Engineer: The target is an HPr domain-containing protein from Thermodesulfobacteriota. The site is a patch of helical surface and adjoining loops, and the binder is a nanobody.

Target sequence: MLKEKVIIENELGLHARPAAKLAEVARRFKARVYLKKGSRTAEASSILDVLTLACQKGSTVEIWAEGEEAERALKEIITLLRSKAP

Starting binder: QLQLQESGPGLVKPSETLSLTCTVSGGSVSTGGSESSWIRQPPGKGLEWIGHILSSGTTDYNPSLKNRVTISVDTSKNQFSLKLSSVTAADTAVYYCARLLFGGPGDFSRGQGTLVTVSS

Modelled complex:
């Protein structure tokens, strides 16, 4: 299991549009990707699950990836989450 | 606490318009710093983002839905709505409304979902 910490820089936080992009990216890889905020965990492939984290700008989120393509999935998801674009 | 409830017909005929309403209680649909969204899950498939309307009035829609989507707000009824035109069987799904508040402590609420079947 690979893991990395990311600070959310999107002005509106991890809202429905970036959550949808995240789910799309997560589904492209032979990997399971999880987002953790404090004690809460969300599966990245689920828009509604990700939204339950209610990550605002400045939130620290830990990304966990496991599976055949875990490293590639982790890298692409970190890039997505560091984006300031909506 | 903010609570959301979807309402609308559970059965829609092909080529017609799917129309759903989300009623917001425990807060205002016009609260600044907010996003109102529609999301759906076709049977046996993952969740799909349909679109959103921000408190500023700005809308954004999933381009894969080919401009068939309209999302709007009715402040007098404290509701926001989805219209999806020219439906086919592929539009059969469980539809969810959701709201995210960006300011303060941040808050997320969603409805329980409503199944809409497109069938002749």
């Amino acid at each position: 299991m690979l893991k990395e910490k990311v600070i959310i820089e999107n002005e509106l936080g991890l809202h429905a549009r970036p959550a949808a992009k995240l789910a799309e990216v997560a589904r492209r890889f032979k990997a399971r990707v999880y987002l953790k905020k404090g004690s809460r965990t969300a599966e990245a492939s689920s828009i509604l699950d990700v939204l339950t984290l209610a990550c605002q700008k400045g939130s620290t989120v830990e990304i966990w990836a496991e599976g055949e393509e875990a490293e590639r999935a982790l890298k692409e998801i970190i890039t997505l989450l560091r984006s300031k674009a909506p | 606490q903010l609570q959301l409830q979807e309402s609308g017909p559970g059965l829609v005929k092909p080529s017609e318009t799917l129309s759903l309403t989300c009623t917001v209680s425990g807060g205002s649909v016009s609260t600044g710093g907010s996003e109102s969204s529609w999301i759906r899950q076709p049977p046996g498939k993952g969740l799909e983002w349909i679109g959103h309307i921000l408190s500023s009035g700005t809308t954004d829609y999933n381009p894969s839905l080919k401009n068939r989507v309209t999302i709007s707000v009715d402040t007098s009824k404290n509701q926001f709505s989805l219209k999806l035109s020219s439906v086919t069987a592929a539009d059969t799904a469980v539809y969810y409304c959701a709201r995210l508040l960006f300011g303060g402590p941040g808050d997320f609420s969603r409805g329980q979902g409503t199944l809409v079947t497109v069938s002749s």

How do they meet?

Analyst: Every structure and binding outcome here is computed, not measured. Numbering runs sequentially along each chain, without an antibody scheme. The binder's framework covers target Ile47 and Leu48, CDR1 meets His15 and Ala16, and CDR2 reaches Leu12 and Arg17. CDR3 spans the target from Leu12 and His15 to Leu51, Thr52, Ala54 and Gln56.

Engineer: What does the binder substitution Asp60Trp do?

Analyst: Asp60, in CDR2, forms a salt bridge with target Arg17. Predicted binding is weaker with tryptophan, so the starting design remains the current lead. The candidate has no reliable placement, plausibly because the charge pair is gone.

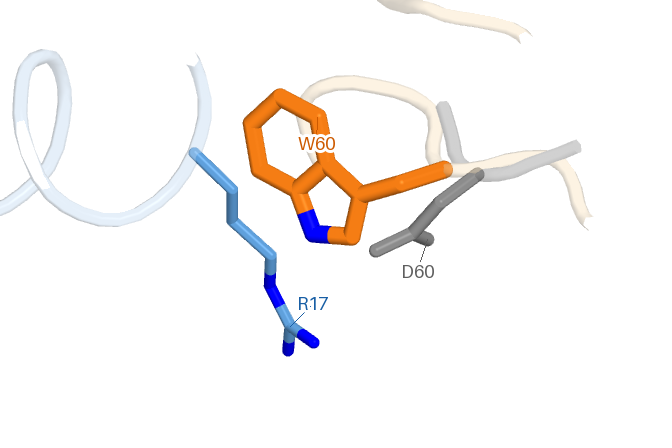
Asp60Trp beside target Arg17, with the old side chain in gray, the new one in orange and target residues in blue. Dashes in these pictures mark polar contacts in a single prediction; the description keeps to bonds found in a majority of the models.

Engineer: And Gly103Lys, in CDR3?

Analyst: Gly103 only grazes target Gln56. This candidate comes out far ahead in the prediction and becomes the current lead. Lysine also just brushes Gln56, so the contacts don't explain the gain.

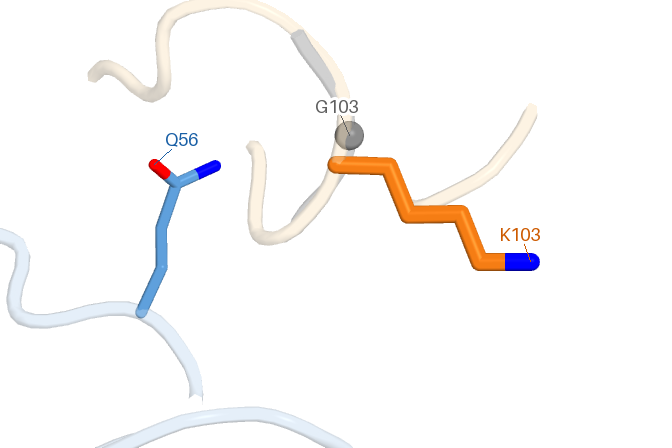
Gly103Lys beside target Gln56.

Engineer: What about Phe102Trp, next door?

Analyst: Phe102 rests against target Leu12, and its backbone hydrogen-bonds to target Gln56. The substitution weakens predicted binding and is dropped. Both contacts persist, leaving the cause unclear.

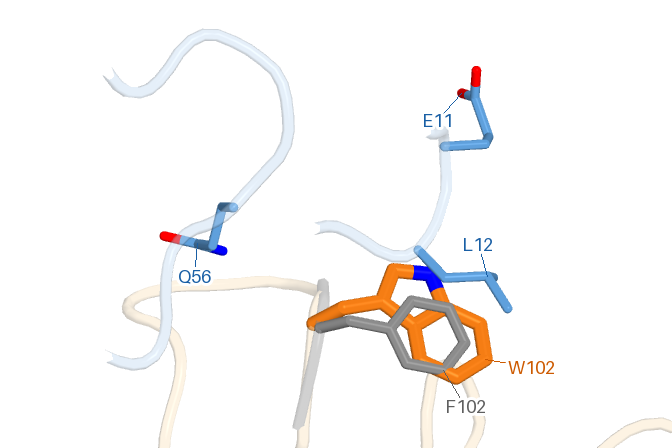
Phe102Trp with target Glu11, Leu12 and Gln56.

Engineer: How does Phe108Arg fare?

Analyst: Phe108, in CDR3, lies against target Leu51 and Thr52. Predicted binding is much weaker, and phenylalanine stays. No dependable pose emerges; a flexible, charged side chain probably suits this largely nonpolar helical patch poorly.

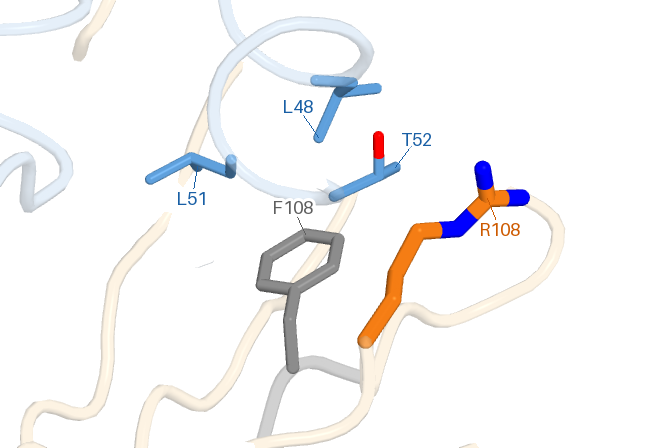
Phe108Arg laid onto the earlier design's pose, with target Leu48, Leu51 and Thr52.

Engineer: What happens with Leu100Asp + Phe102Tyr + Gly106Ala?

Analyst: All are in CDR3. Leu100 contacts target His15 and Ala54, Phe102 meets Leu12 and Gln56, and Gly106 skims Gln56. The combination falls far behind in the prediction and is discarded. Its binding geometry is uncertain. Putting a charge where leucine packed could be costly, but no single substitution can be blamed.

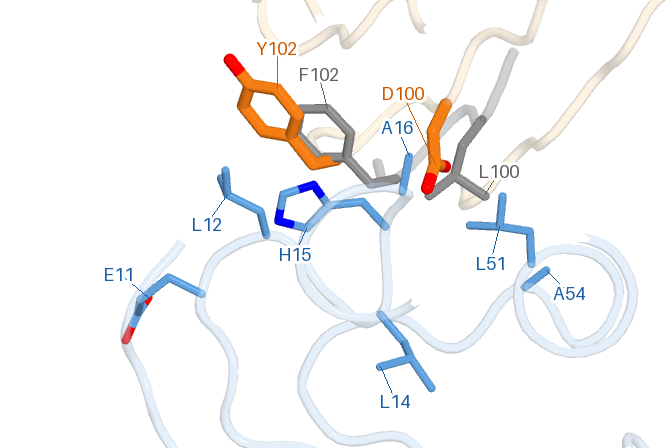
Leu100Asp + Phe102Tyr among target residues including Leu12, His15 and Ala54.

Engineer: And Val29Ile?

Analyst: Val29, in CDR1, makes no consistent contact with the target. Predicted binding is essentially unchanged, and the current lead keeps valine. Isoleucine doesn't engage the target either, which likely explains why.

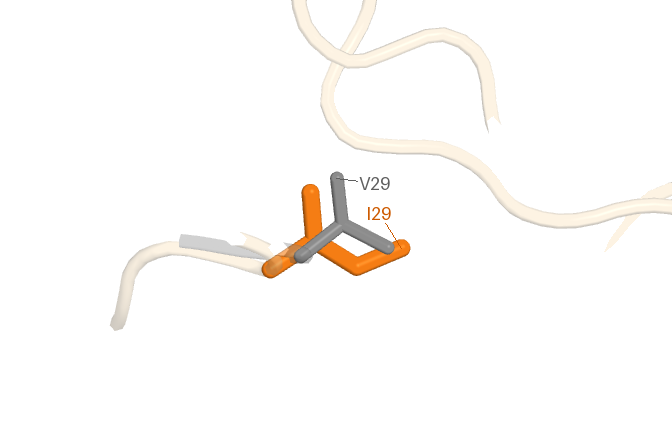
Val29Ile, with no target residue near enough to draw.

Engineer: What does Phe102Leu give?

Analyst: It replaces the ring that sits on target Leu12, where the binder's backbone bonds to Gln56. The candidate comes out behind in the prediction and is set aside. Leucine touches both target residues but lacks that hydrogen bond, perhaps reflecting a shifted loop.

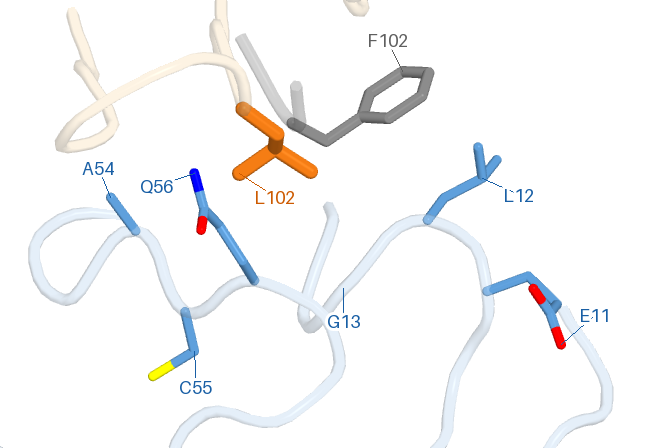
Phe102Leu with target residues including Leu12, Ala54 and Gln56.

Engineer: How about Lys103Thr?

Analyst: Lys103 has only a glancing contact with target Gln56. With threonine, predicted binding is weaker, so lysine is retained. The glancing contact remains, but binder Phe102 loses its backbone bond to Gln56. Position 103 may therefore act through the loop's shape.

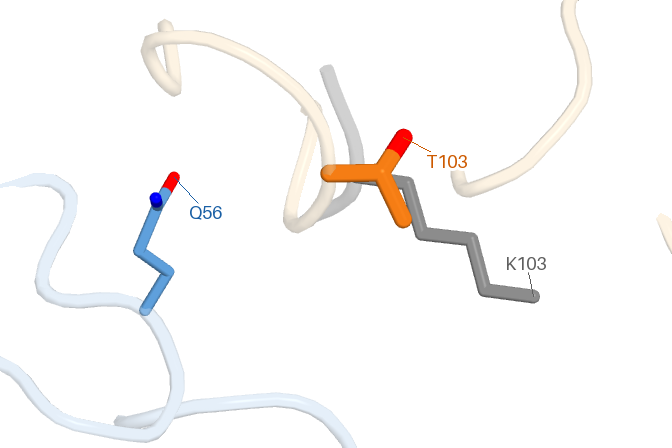
Lys103Thr beside target Gln56.

Engineer: And Leu100His?

Analyst: Leu100 nestles against target His15 and Ala54. This one lands behind the current lead in the prediction. Histidine keeps the His15 contact but loses Ala54, suggesting that a flat, polar ring fills the space less well than leucine.

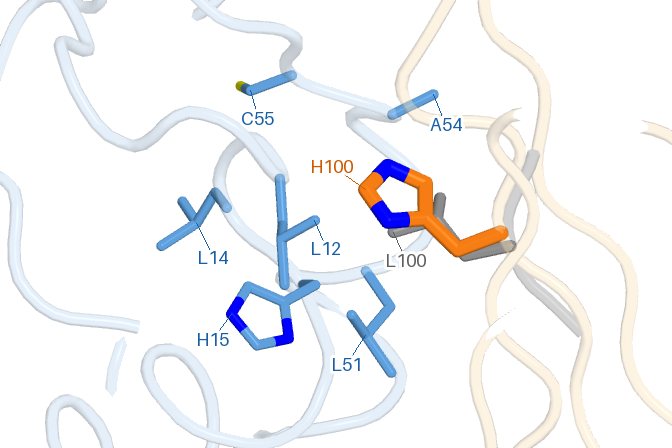
Leu100His with target residues including His15, Leu51 and Ala54.

Engineer: What comes of Glu35Val + Asp60Glu + Pro105Ser?

Analyst: Glu35, in CDR1, hydrogen-bonds to target His15 and the backbone of Ala16. Asp60 pairs with target Arg17, and Pro105, in CDR3, brushes Gln56. Predicted binding is far weaker, and none is kept. The complex can't be modelled with confidence. Valine's side chain cannot make glutamate's hydrogen bonds, though the longer acid or a looser loop could also contribute.

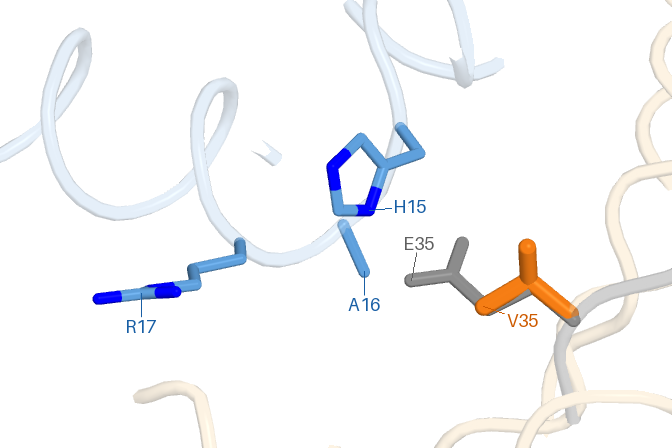
Glu35Val laid onto the earlier design's pose, with target His15, Ala16 and Arg17.

Engineer: What about Phe108Thr?

Analyst: That exchanges the ring covering target Leu51 and Thr52. The candidate trails far behind in the prediction, so the current lead stands. Threonine still reaches both residues, but a small polar group presumably buries much less of their surface.

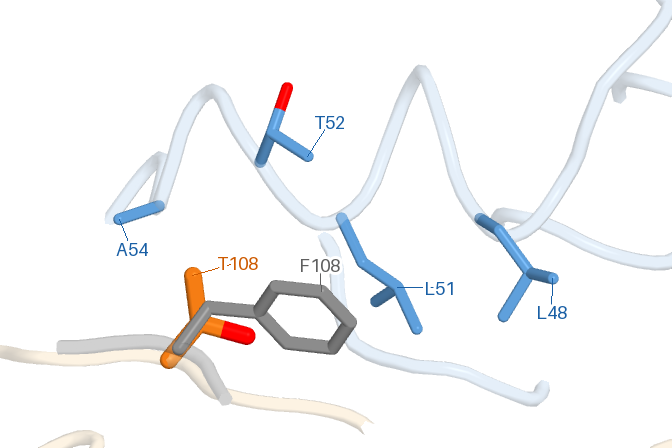
Phe108Thr with target Leu48, Leu51, Thr52 and Ala54.

Engineer: How does Ser37Met + Phe102Trp + Gly106Ala do?

Analyst: Ser37, in CDR1, hardly reaches target Ala16. Phe102 contacts target Leu12 and Gln56, while Gly106 grazes Gln56. Predicted binding is stronger, and all three join Lys103 in the current lead.

Met37 now presses against target Ala16 and Leu51, Ala106 meets Ala54 and Gln56, and Trp102 keeps phenylalanine's contacts. Binder Trp49 also gains target Ile47, and binder Phe108 gains Leu48. Since Phe102Trp alone was unfavorable, added nonpolar packing from Met37 or Ala106 is the likelier cause, though neither is isolated.

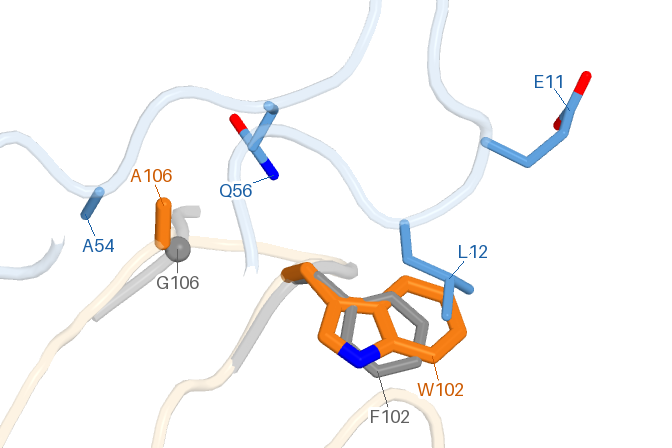
Phe102Trp + Gly106Ala with target Glu11, Leu12, Ala54 and Gln56.

Engineer: And His52Leu + Trp102Ile + Phe108Val?

Analyst: His52, in CDR2, touches target Ala16. Trp102 meets target Leu12 and Gln56, and Phe108 covers Leu48, Leu51 and Thr52. Together they make predicted binding much weaker and are rejected. There is no trustworthy pose. Losing the ring at 108 would fit the arginine and threonine results, but the three effects can't be separated.

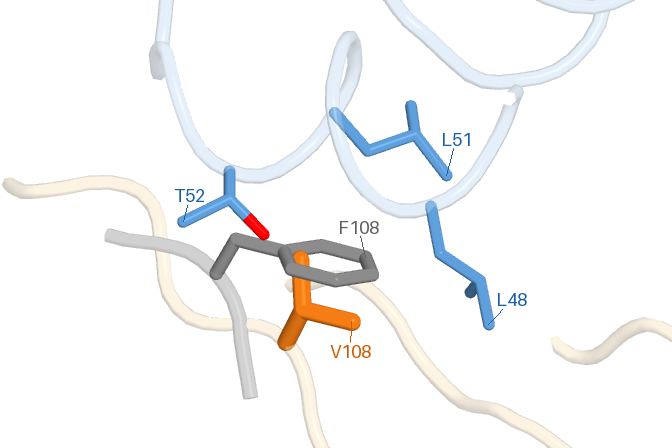
Phe108Val with target Leu48, Leu51 and Thr52.

Engineer: What does Trp102Leu + Ala106Gly + Asp107Gly do?

Analyst: Within CDR3, Trp102 contacts target Leu12 and Gln56, Ala106 contacts Ala54 and Gln56, and Asp107 skims Ala54. The candidate comes out about level in the prediction and isn't adopted. Leu102 keeps Leu12 without the bond to Gln56, both glycines make only faint contact, and binder Leu54 loses target Leu12. Those lost contacts may be dispensable, or the substitutions may offset one another.

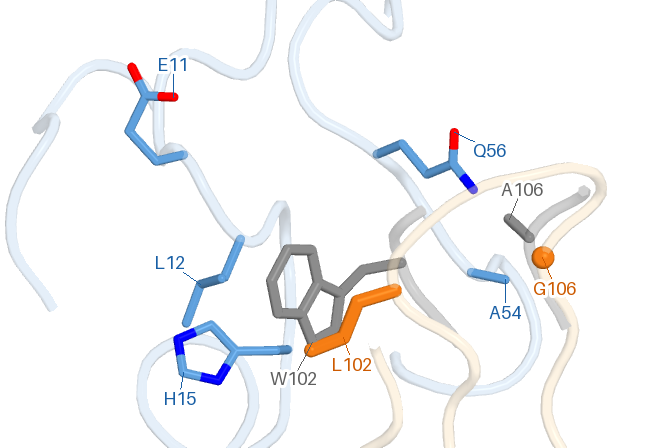
Trp102Leu + Ala106Gly with target residues including Leu12, Ala54 and Gln56.

Engineer: How about Glu35Ser + Trp102Leu + Lys103Ser?

Analyst: Glu35 bonds to target His15 and Ala16, Trp102 meets Leu12 and Gln56, and Lys103 brushes Gln56. The prediction puts this candidate far behind, leaving the current lead in place. Leu102 still touches Leu12 and Ser103 makes a backbone bond to Gln56, but Ser35 has no stable partner. Binder Ile39 and Trp49 also lose target Ile47. Losing glutamate's hydrogen bonds is a plausible cause, though it isn't tested alone.

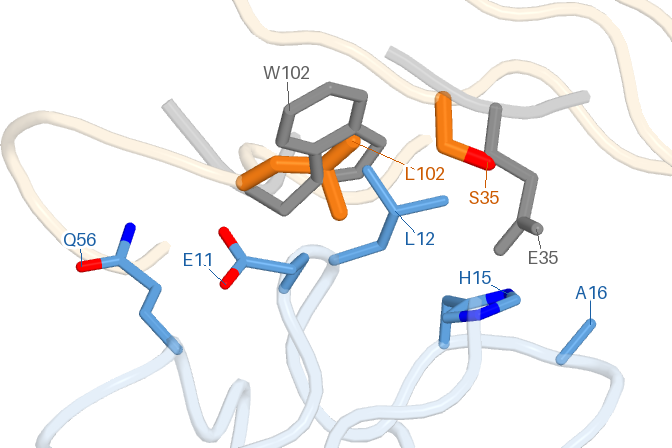
Trp102Leu + Glu35Ser with target residues including Leu12, His15, Ala16 and Gln56.

Engineer: And Trp102Ile by itself?

Analyst: Trp102 lies on target Leu12, with its backbone bonded to Gln56. Isoleucine gives stronger predicted binding and enters the current lead. It keeps Leu12, while the backbone bond to Gln56 now comes from binder Leu101. Binder Leu54 loses target Leu12, and binder Ala106 loses target Ala54. Isoleucine branches close to the backbone and may settle the loop differently. Smaller size alone is an unlikely explanation, since leucine fell behind phenylalanine earlier.

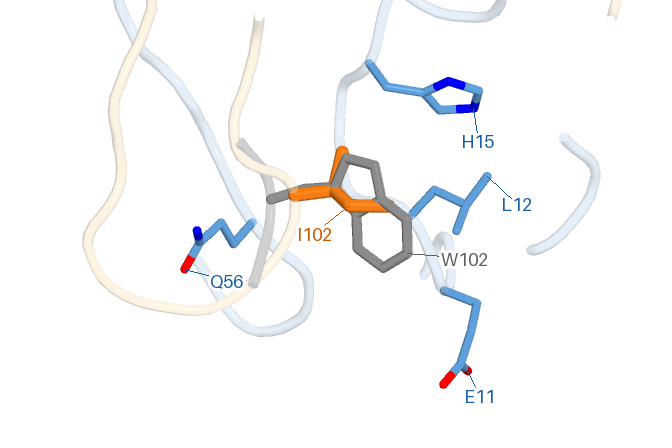
Trp102Ile with target Glu11, Leu12, His15 and Gln56.

Engineer: What happens with Leu100Thr?

Analyst: Leu100 still sits against target His15 and Ala54. Predicted binding becomes far weaker, so leucine stays. Threonine holds no lasting contact, and binder Phe108 loses target Leu48. The shorter, more polar side chain probably leaves a gap.

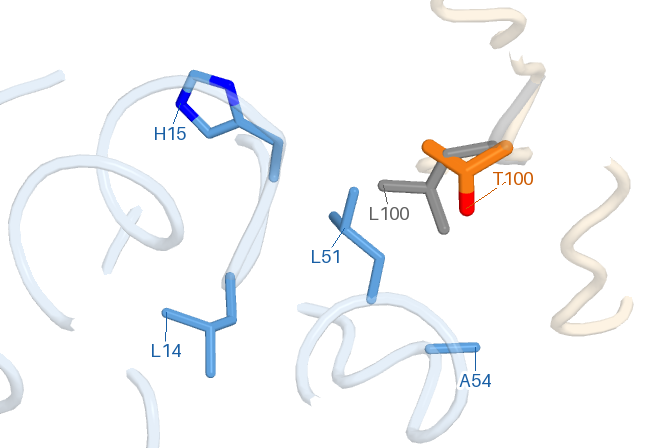
Leu100Thr with target Leu14, His15, Leu51 and Ala54.

Engineer: Which design is best overall?

Analyst: The one carrying Ser37Met + Phe102Ile + Gly103Lys + Gly106Ala. It comes out far ahead of the start in the prediction, with a confidently modelled interface.

Final binder: QLQLQESGPGLVKPSETLSLTCTVSGGSVSTGGSESMWIRQPPGKGLEWIGHILSSGTTDYNPSLKNRVTISVDTSKNQFSLKLSSVTAADTAVYYCARLLIKGPADFSRGQGTLVTVSS

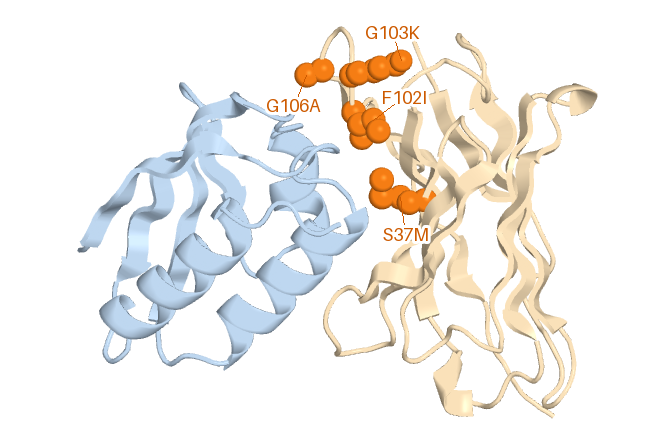
The whole final complex, with the target pale blue, the binder pale orange and side chains that differ from the start as orange spheres.

Engineer: So what does this target want from a binder?

Analyst: The predictions favor broad nonpolar coverage of its helices. Binder Ile39 and Leu47 cover target Ile47 and Leu48, with binder Arg110 also on Leu48. Binder Trp49 spans target Ala16, Arg17, Ala20 and Ile47. Those framework positions aren't varied, so their importance is inferred from contacts. The clearest preferences are for phenylalanine at binder position 108, over target Leu48, Leu51 and Thr52, and leucine at 100, against His15 and Ala54. Met37 and Ala106 are favored only as part of a combination.

Beside that patch, the predictions favor keeping two binder acids: Glu35 for target His15 and the Ala16 backbone, and Asp60 for target Arg17. In CDR3, they favor isoleucine over tryptophan at 102, lysine at 103, and a backbone that can hydrogen-bond to target Gln56. They argue against charged or polar replacements at 100 and 108, and against giving up either acid.